Scientist: The target is pullulanase from Paenibacillus, with this sequence: MEFDYCELELHEPSGLLQISVGCRFVDEPNELYVIVLDAGEDGAVNRLQLMFNGMDCRYAFKAEESEAVLQYVRTSIAETEYASWFKNSLIYYDDNKK

The starting antibody Fv, numbered sequentially along its heavy (H:) and light (L:) chains, is: VH: DVQLQESGPGLVKPSQSLSLTCSVTGYSITGRRWWNWIRQFPGNKLEWMGYIFNRGTIYYNPSLKNRVSITRDTSKNQFFLKLNSVTAEDTARYYCTRGYNGLDYWGQGTLVTVSA VL: DIVMTQSQKFMSTSVGDRVSITCKASQNIGNYLAWYQQKPGQSPKLLIYSASDRYTGVPDRFTGSGSGTDFTLTINNMKSEDLADYFCQQLRSTPLTFGAGTKLELK

Here is the predicted structure of the unmutated complex.
Amino acid sequence: MEFDYCELELHEPSGLLQISVGCRFVDEPNELYVIVLDAGEDGAVNRLQLMFNGMDCRYAFKAEESEAVLQYVRTSIAETEYASWFKNSLIYYDDNKK
Amino acid sequence: DVQLQESGPGLVKPSQSLSLTCSVTGYSITGRRWWNWIRQFPGNKLEWMGYIFNRGTIYYNPSLKNRVSITRDTSKNQFFLKLNSVTAEDTARYYCTRGYNGLDYWGQGTLVTVSA
Amino acid sequence: DIVMTQSQKFMSTSVGDRVSITCKASQNIGNYLAWYQQKPGQSPKLLIYSASDRYTGVPDRFTGSGSGTDFTLTINNMKSEDLADYFCQQLRSTPLTFGAGTKLELK
Repeated sequence: MEFDYCELELHEPSGLLQISVGCRFVDEPNELYVIVLDAGEDGAVNRLQLMFNGMDCRYAFKAEESEAVLQYVRTSIAETEYASWFKNSLIYYDDNKK
Repeated sequence: DVQLQESGPGLVKPSQSLSLTCSVTGYSITGRRWWNWIRQFPGNKLEWMGYIFNRGTIYYNPSLKNRVSITRDTSKNQFFLKLNSVTAEDTARYYCTRGYNGLDYWGQGTLVTVSA
Repeated sequence: DIVMTQSQKFMSTSVGDRVSITCKASQNIGNYLAWYQQKPGQSPKLLIYSASDRYTGVPDRFTGSGSGTDFTLTINNMKSEDLADYFCQQLRSTPLTFGAGTKLELK
């Protein structure tokens, strides 16, 4: 899993930071996937989802993959006004577990 | 509520360019969705023309042989289709759509006729 | 390009019937398949995504099944408002190609 870009937009109605991370997998080097995250001001991530061509891949992230995504996000936004959102730690709670 | 509406000239002469606008309300086109152009020919055949996503990642149908371009104006919440060097075979109803787990919102479509 | 084949152009049916519309992909597309309904004079509407998931507001009489190359849209207890054209689309690989459509007609 290799990361290509990180883009963000504040979604003002919800107060959540909407984050998109472009990524590629080693076995599919020519296919660009998108990881979508939603984060609150406290650094709580409440969405972590892999998408491709507008379709939810229903991908189950491993703990090391989730942490790698979060670290890439922190590094990528360090020069923005949102850098403090991620300084204290990020915790992803998987809402899809039933 | 999310709405998409196509606009542009309904009649285009052969060899000219077709230009269409999709106006989007109820959702930001910079949001994490795929913005597509689809056309439907006489006889009901559907053809995907391309999409633009997020940071401006664009994929086109190669059957259009570089005649197509998709652009956007985020300040107006609009995205655009341009199709160059049109012929009568480009006569179709053109739709703009939003993609998120399938093409979940469609405009009404606009008929474009290519005729002398 | 991945070719999507809907071998039945027309299907005659009656209210109350169970109808199955098929769609075949020229190569494995996993479950990256959507179904659309189009009534005369209207835009297509999404029915099913990911081969088997109903879009919001779609009645449960519509069921999608299959994976890989062979897919089926089933309408249980056919209603008059279900008379329409039905299209499949693959989203596994660009270009995101459609089937030619199947038109449901009354007997």

Colleague: Every structure and effect here comes from prediction rather than measurement.

Scientist: How would binding shift with H:Arg32→Lys + H:Asn101→Val?

Colleague: It would probably weaken sharply, and no reliable binding pose emerges. H:Arg32, in CDR-H1, forms a salt bridge with the target's Asp38 and hydrogen bonds to the backbone of its Ile19 and Leu37. Lysine keeps the charge but lacks the branched group that can serve several partners. In CDR-H3, H:Asn101 hydrogen bonds to the backbone of the target's Gly54 and Asp56, and valine has no polar side chain. Either substitution could be responsible.

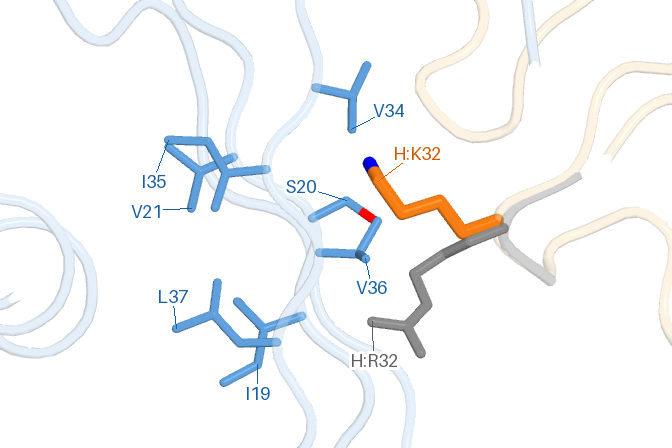
H:Arg32→Lys overlaid on the earlier pose near target Ile19, Val36 and Leu37, with the old side chain gray, the new one orange and the target blue. In every panel, a dashed line is a polar contact in that particular model; the text counts only contacts that most of the models share.

Scientist: Does the H:Arg32→Gly + H:Arg55→Lys + H:Tyr100→Gly mutant hold the target more tightly?

Colleague: Seemingly not; its predicted grip loosens greatly, leaving the pose uncertain. The glycines remove the H:Arg32 side chain and the ring of H:Tyr100, which lies against target Met51 and hydrogen bonds to Arg47. Lysine may also fit less well where H:Arg55 rests on target Tyr5 and Glu7.

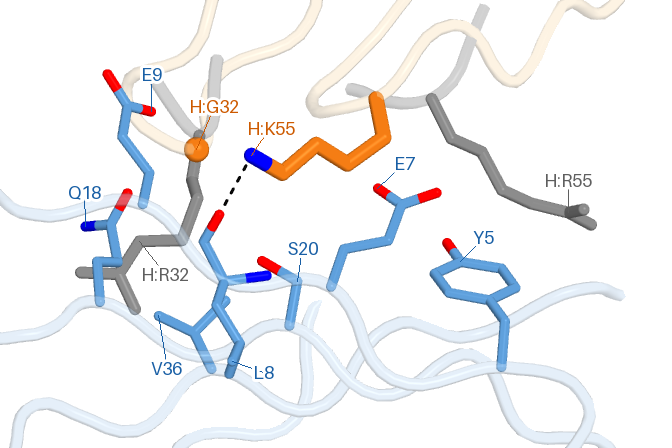
H:Arg32→Gly and H:Arg55→Lys near target Tyr5, Glu7, Gln18 and Val36.

Scientist: Would H:Thr30→His + H:Arg32→Asn + H:Gly102→Asn be worth keeping?

Colleague: No, predicted binding declines steeply, with no dependable pose. Asparagine is neutral and probably too short to replace H:Arg32 at target Asp38. H:Thr30 only grazes target Glu9, and H:Gly102 grazes Gly54 and Met55, so larger residues might crowd those spots. Each mutant lacking H:Arg32 fares badly, though always with other substitutions present.

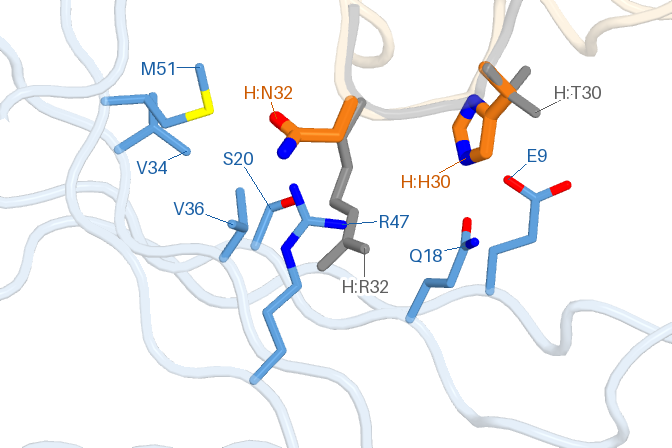
H:Arg32→Asn and H:Thr30→His overlaid on the earlier pose near target Glu9, Gln18 and Val36.

Scientist: Does H:Tyr51→Val + L:Tyr32→Ile + L:Leu91→Gln enhance binding?

Colleague: No, it is predicted to reduce binding greatly, and the pose is unresolved. All three positions face one target loop. H:Tyr51 hydrogen bonds to its Asn53, L:Tyr32 lies against Phe52 and Met55, and L:Leu91 also covers Met55. Losing the hydroxyl and broad rings, while putting a polar amide beside methionine, plausibly spoils the fit around this loop.

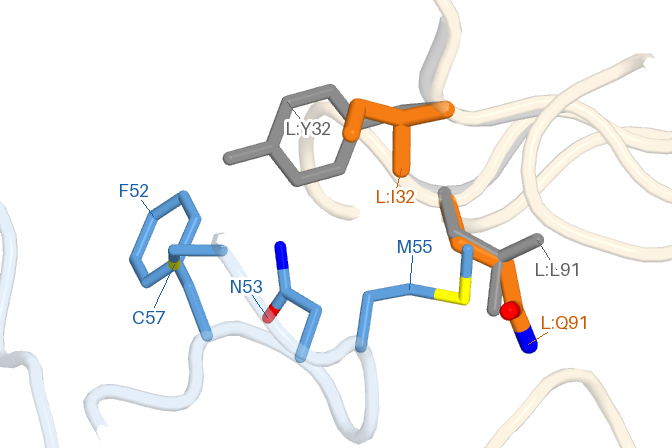
L:Tyr32→Ile and L:Leu91→Gln overlaid on the earlier pose near target Phe52, Asn53 and Met55.

Scientist: Which way does binding move with H:Tyr100→Thr + H:Gly102→Thr?

Colleague: Far downward in the prediction, with no trustworthy pose. Threonine retains a hydroxyl but probably cannot reach target Arg47 or cover Met51 as H:Tyr100 does. Replacing H:Gly102 also adds a branched side chain that may constrain CDR-H3.

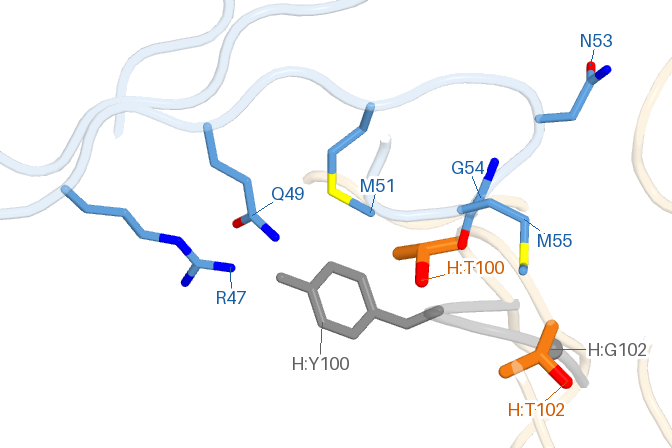
H:Tyr100→Thr and H:Gly102→Thr overlaid on the earlier pose near target Arg47, Met51 and Gly54.

Scientist: How would H:Gly102→Met + L:Arg92→Leu change the interaction?

Colleague: It would likely weaken it severely, and the binder has no clear placement. Leucine cannot make the salt bridge that L:Arg92, in CDR-L3, forms with target Glu28. Methionine is yet another larger residue at H:102, which suggests limited room there without proving it.

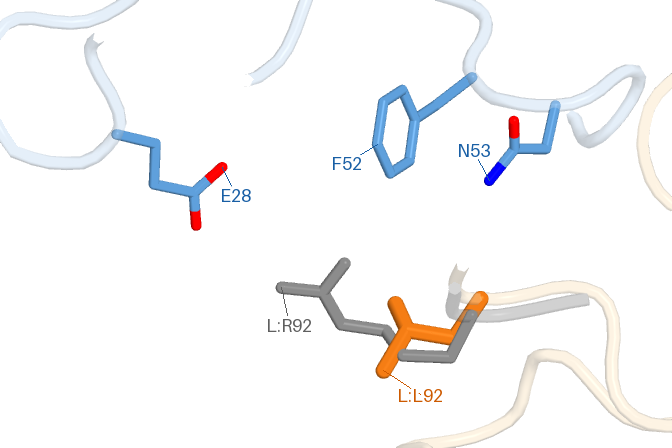
L:Arg92→Leu overlaid on the earlier pose near target Glu28, Phe52 and Asn53.

Scientist: What would H:Asn101→Gln + L:Leu91→Gln + L:Ser93→Val do to binding?

Colleague: It would probably weaken a great deal, again without a reliable pose. Glutamine keeps the amide of H:Asn101 but extends it, perhaps overshooting the backbone of target Asp56. The nonpolar contact between L:Leu91 and target Met55 may suffer too. L:Ser93 only brushes target Asn53, so its contacts say little.

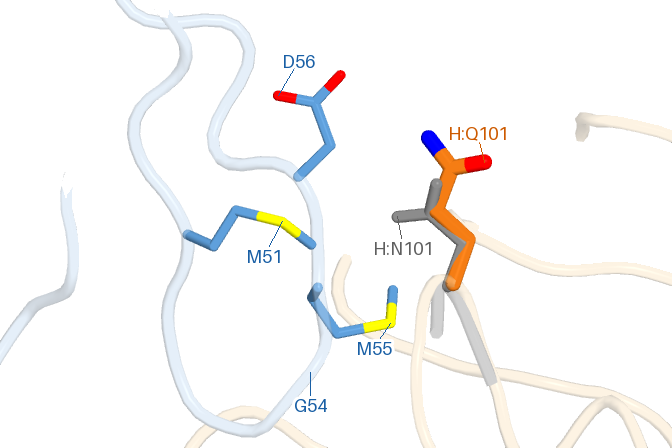
H:Asn101→Gln overlaid on the earlier pose near target Gly54, Met55 and Asp56.

Scientist: Does L:Leu91→Met + L:Arg92→Tyr grip more tightly?

Colleague: Seemingly not; the modelled grip loosens, though less drastically than in the preceding mutants, and the pose remains doubtful. Methionine preserves nonpolar character beside target Met55, but tyrosine gives up the positive charge facing Glu28, a plausible source of the loss.

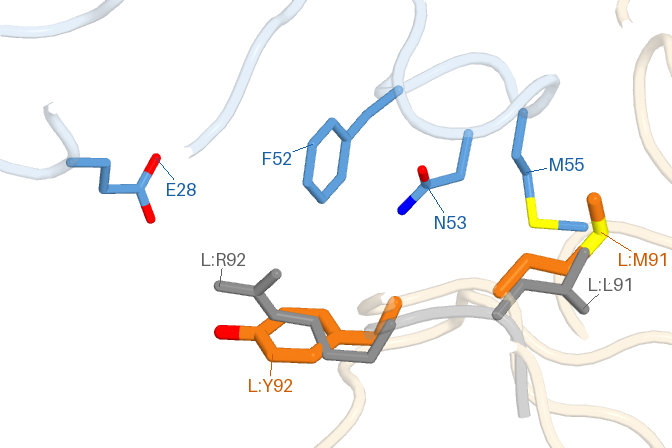
L:Leu91→Met and L:Arg92→Tyr near target Glu28, Asn53 and Met55.

Scientist: Is H:Tyr51→Arg + H:Arg55→Val worth adopting?

Colleague: No, computed binding falls heavily, and no convincing pose appears. Both sit in CDR-H2. Arginine replaces the ring against target Asn53 with a flexible, charged chain, while valine is probably too short to follow H:Arg55 along target Tyr5 and Glu7. The starting design remains the best so far.

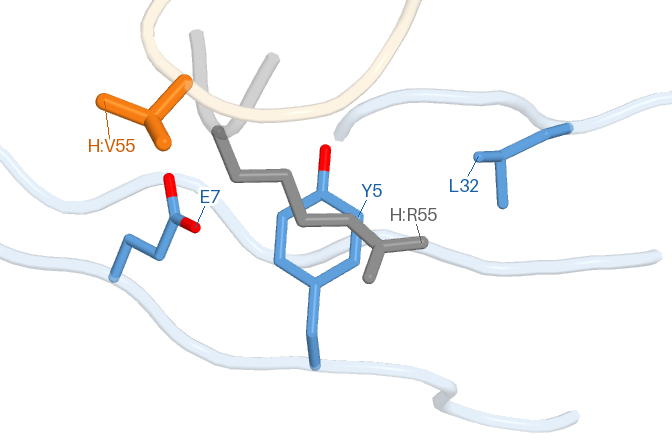
H:Arg55→Val overlaid on the earlier pose near target Tyr5, Glu7 and Leu32.

Scientist: Does H:Thr30→Ala + L:Tyr32→Trp enhance binding?

Colleague: Yes, it enhances predicted binding, and both substitutions carry forward into the best design so far. The larger ring in CDR-L1 keeps contact with target Phe52 and Met55 and extends to Cys57. Alanine, like threonine, only skims target Glu9. Elsewhere, H:Asn54 settles against target Tyr5 and H:Thr57 against Leu32. The gain could come from either substitution or from this subtle resettling.

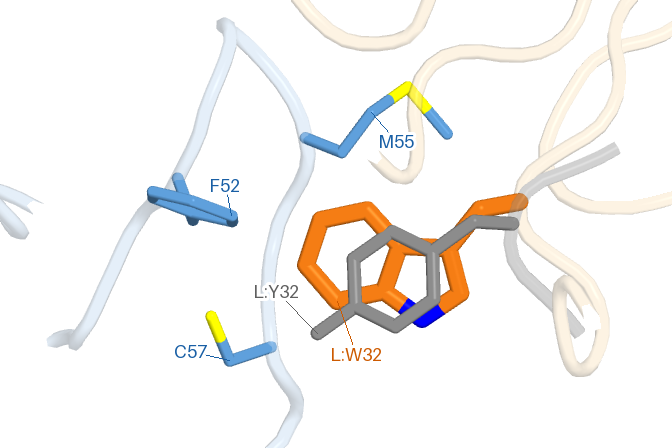
L:Tyr32→Trp near target Phe52, Met55 and Cys57.

Scientist: In which direction does H:Thr57→Ala + H:Tyr59→Asn + L:Asn31→Ile take binding?

Colleague: Neither; the prediction is about level with the best design so far, which stands. H:Thr57 loses its hydrogen bond to target Tyr5 and most of its contact with Leu32, and H:Tyr59 loses its bond to the Leu32 backbone. Isoleucine at L:31 makes fuller contact with target Arg58. Either the gain offsets the losses or these contacts matter little.

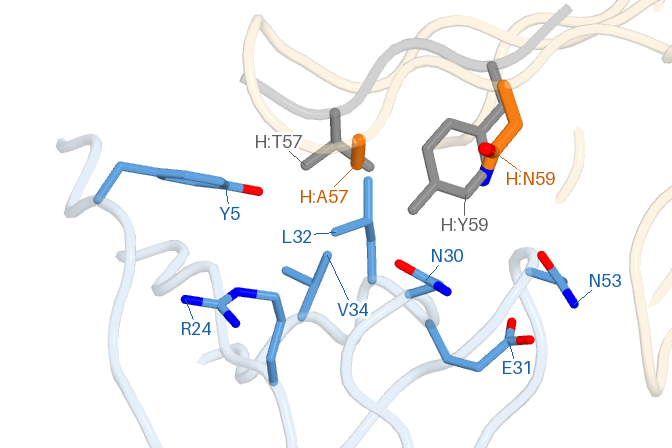
H:Thr57→Ala and H:Tyr59→Asn near target Tyr5, Leu32 and Asn53.

Scientist: How would H:Gly56→Arg + H:Gly99→Gln + L:Trp32→Tyr change the interaction?

Colleague: It would likely strengthen it, making this the best design so far, with all three retained. H:Arg56 lies against target Tyr5 and Glu7, bringing positive charge to an acidic strand where glycine offered almost nothing. H:Gln99 turns an idle position into a hydrogen bond to the backbone of target Asn53 and a contact with Gly54.

H:Tyr100 also gains a hydrogen bond to target Gln49, and H:Arg32 no longer sits close to the like-charged Arg47, although H:Asn54 loses its bond to Glu7. Restoring L:Tyr32 gives up target Cys57, so that contact seems dispensable. The new heavy-chain side chains plausibly explain the gain, but neither is tested alone.

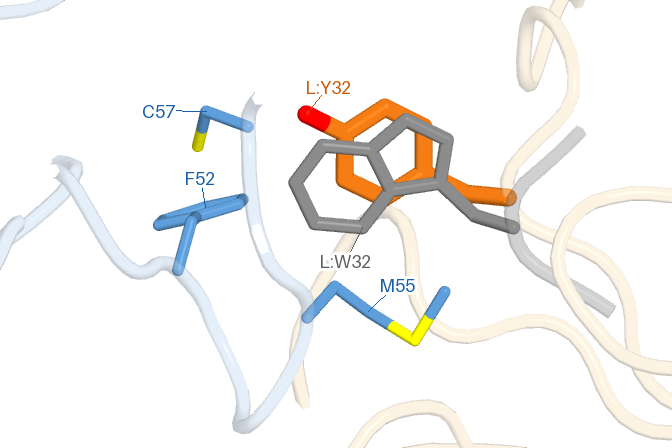
L:Trp32→Tyr near target Phe52, Met55 and Cys57.

Scientist: How would binding shift with H:Tyr51→Arg + H:Tyr100→Arg + H:Asn101→Gly?

Colleague: It would probably weaken markedly. H:Arg51 still hydrogen bonds to target Asn53 but lacks the ring's snug contact. H:Arg100 loses target Gln49 and Met51, and the backbone of H:Gly101 pairs with Asn53, abandoning Gly54 and Asp56. H:Trp34 also leaves target Val34, Met51 and Gly54. New contacts form around target Asn53 and Glu7, but apparently cannot compensate for the disturbed center.

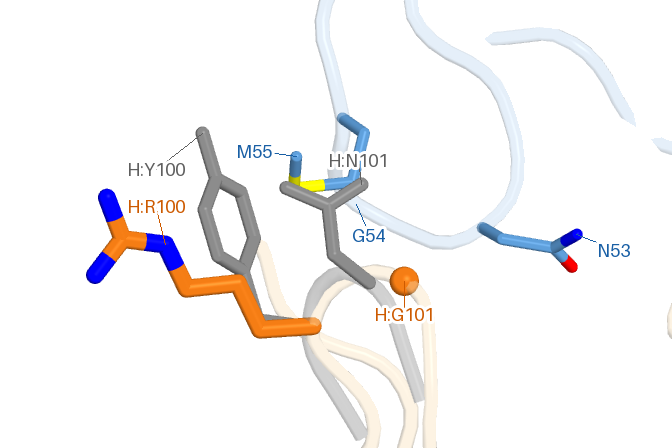
H:Tyr100→Arg and H:Asn101→Gly near target Asn53, Gly54 and Met55, with the earlier binder overlaid on the new pose.

Scientist: Does H:Phe53→Asp + H:Arg56→Gly hold on more tightly?

Colleague: Seemingly not; the predicted grip is much looser and the pose unreliable. H:Phe53 rests on target Ser20 and Val34, so aspartate puts a charge against a partly nonpolar surface. Glycine removes the contacts of H:Arg56 with target Tyr5 and Glu7. Earlier designs manage with glycine there, which makes the aspartate the likelier cause.

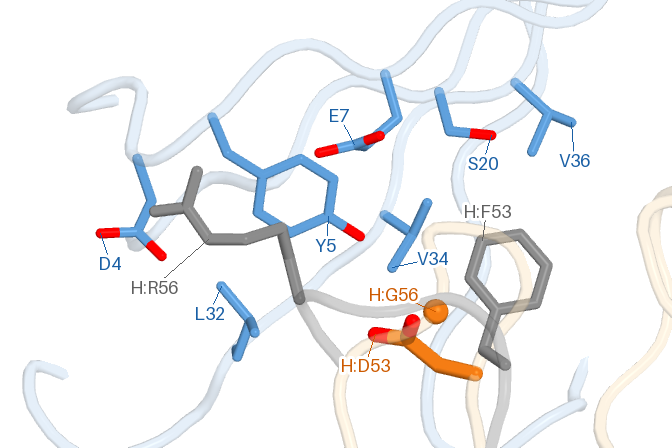
H:Phe53→Asp and H:Arg56→Gly overlaid on the earlier pose near target Tyr5, Glu7, Ser20 and Val34.

Scientist: Would H:Thr57→Ala + L:Arg92→Val + L:Leu96→Pro be worth keeping?

Colleague: No, modelled binding declines substantially. L:Val92 makes a backbone hydrogen bond to target Asn53 but forfeits the Glu28 salt bridge. Proline loses the contact of L:Leu96 with Asn53 and may reshape CDR-L3. H:Ala57 cannot hydrogen bond to target Tyr5, and H:Arg55 slips off Glu7. Since that alanine appears earlier with little net effect, suspicion falls on the light-chain substitutions.

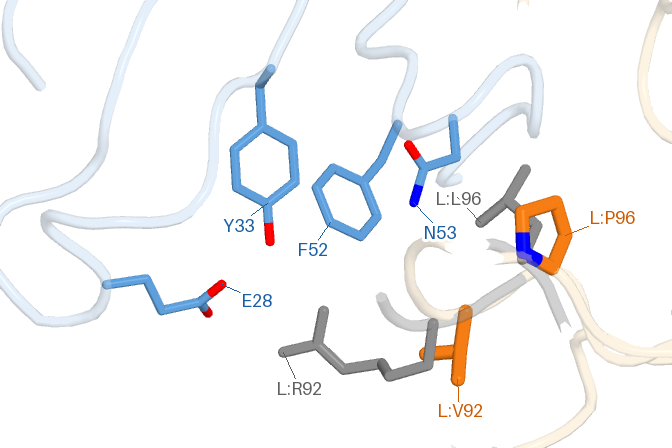
L:Arg92→Val and L:Leu96→Pro near target Glu28, Phe52 and Asn53.

Scientist: Does L:Ser50→Asp + L:Asp53→Arg enhance binding?

Colleague: No, predicted binding is essentially unaltered, so neither is kept. The salt bridge to target Arg58 moves within CDR-L2, from L:53 to L:50, while the new arginine touches Arg58 despite their like charges. H:Arg32 also loses its contacts with target Val36 and the Leu37 backbone. The relocated bridge may explain why the swap is tolerated.

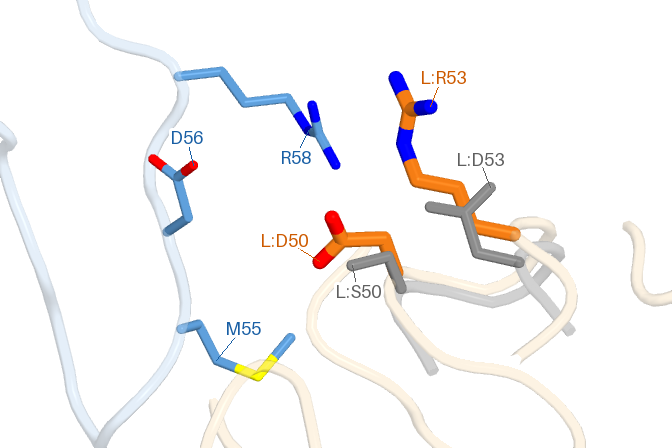
L:Ser50→Asp and L:Asp53→Arg near target Met55, Asp56 and Arg58.

Scientist: Which design is best overall?

Colleague: The one carrying H:Thr30→Ala + H:Gly56→Arg + H:Gly99→Gln, with the original light chain. It is predicted to bind far better than the start, in a confidently modelled pose: VH: DVQLQESGPGLVKPSQSLSLTCSVTGYSIAGRRWWNWIRQFPGNKLEWMGYIFNRRTIYYNPSLKNRVSITRDTSKNQFFLKLNSVTAEDTARYYCTRQYNGLDYWGQGTLVTVSA VL: DIVMTQSQKFMSTSVGDRVSITCKASQNIGNYLAWYQQKPGQSPKLLIYSASDRYTGVPDRFTGSGSGTDFTLTINNMKSEDLADYFCQQLRSTPLTFGAGTKLELK

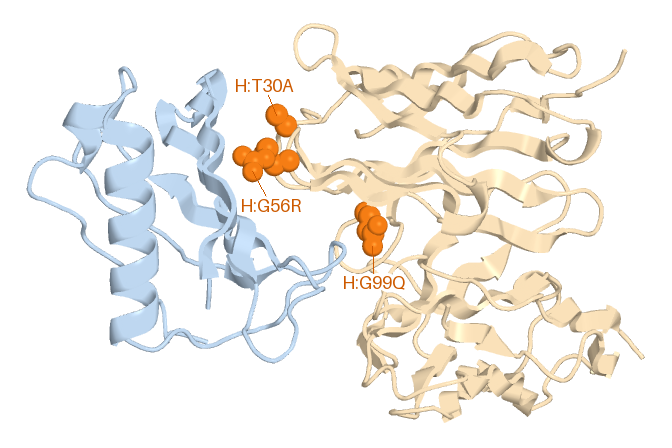
The final complex, with the target pale blue, the binder pale orange and the side chains that differ from the start as orange spheres.

Scientist: What does this target want from a binder?

Colleague: The predictions favor enclosing the target's loop from Phe52 to Asp56. That takes aromatic rings at H:Trp34, H:Tyr51, H:Tyr100 and L:Tyr32, nonpolar side chains at L:Leu91 and L:Leu96, and amides at H:Gln99 and H:Asn101 that reach the loop's backbone. Nearby, H:Phe53 covers target Val34.

Around that center, they favor complementary charges: H:Arg32 for target Asp38, H:Arg55 and H:Arg56 beside Glu7 and Tyr5, L:Arg92 for Glu28, and an aspartate in CDR-L2 for Arg58. H:Thr57, H:Tyr59 and L:Asn31 seem more forgiving.

They disfavor replacing H:Arg32 or L:Arg92, swapping the aromatic rings for small or charged residues, enlarging H:Gly102 and putting proline at L:96. Every mutant combines substitutions, so each preference for a single position remains an inference.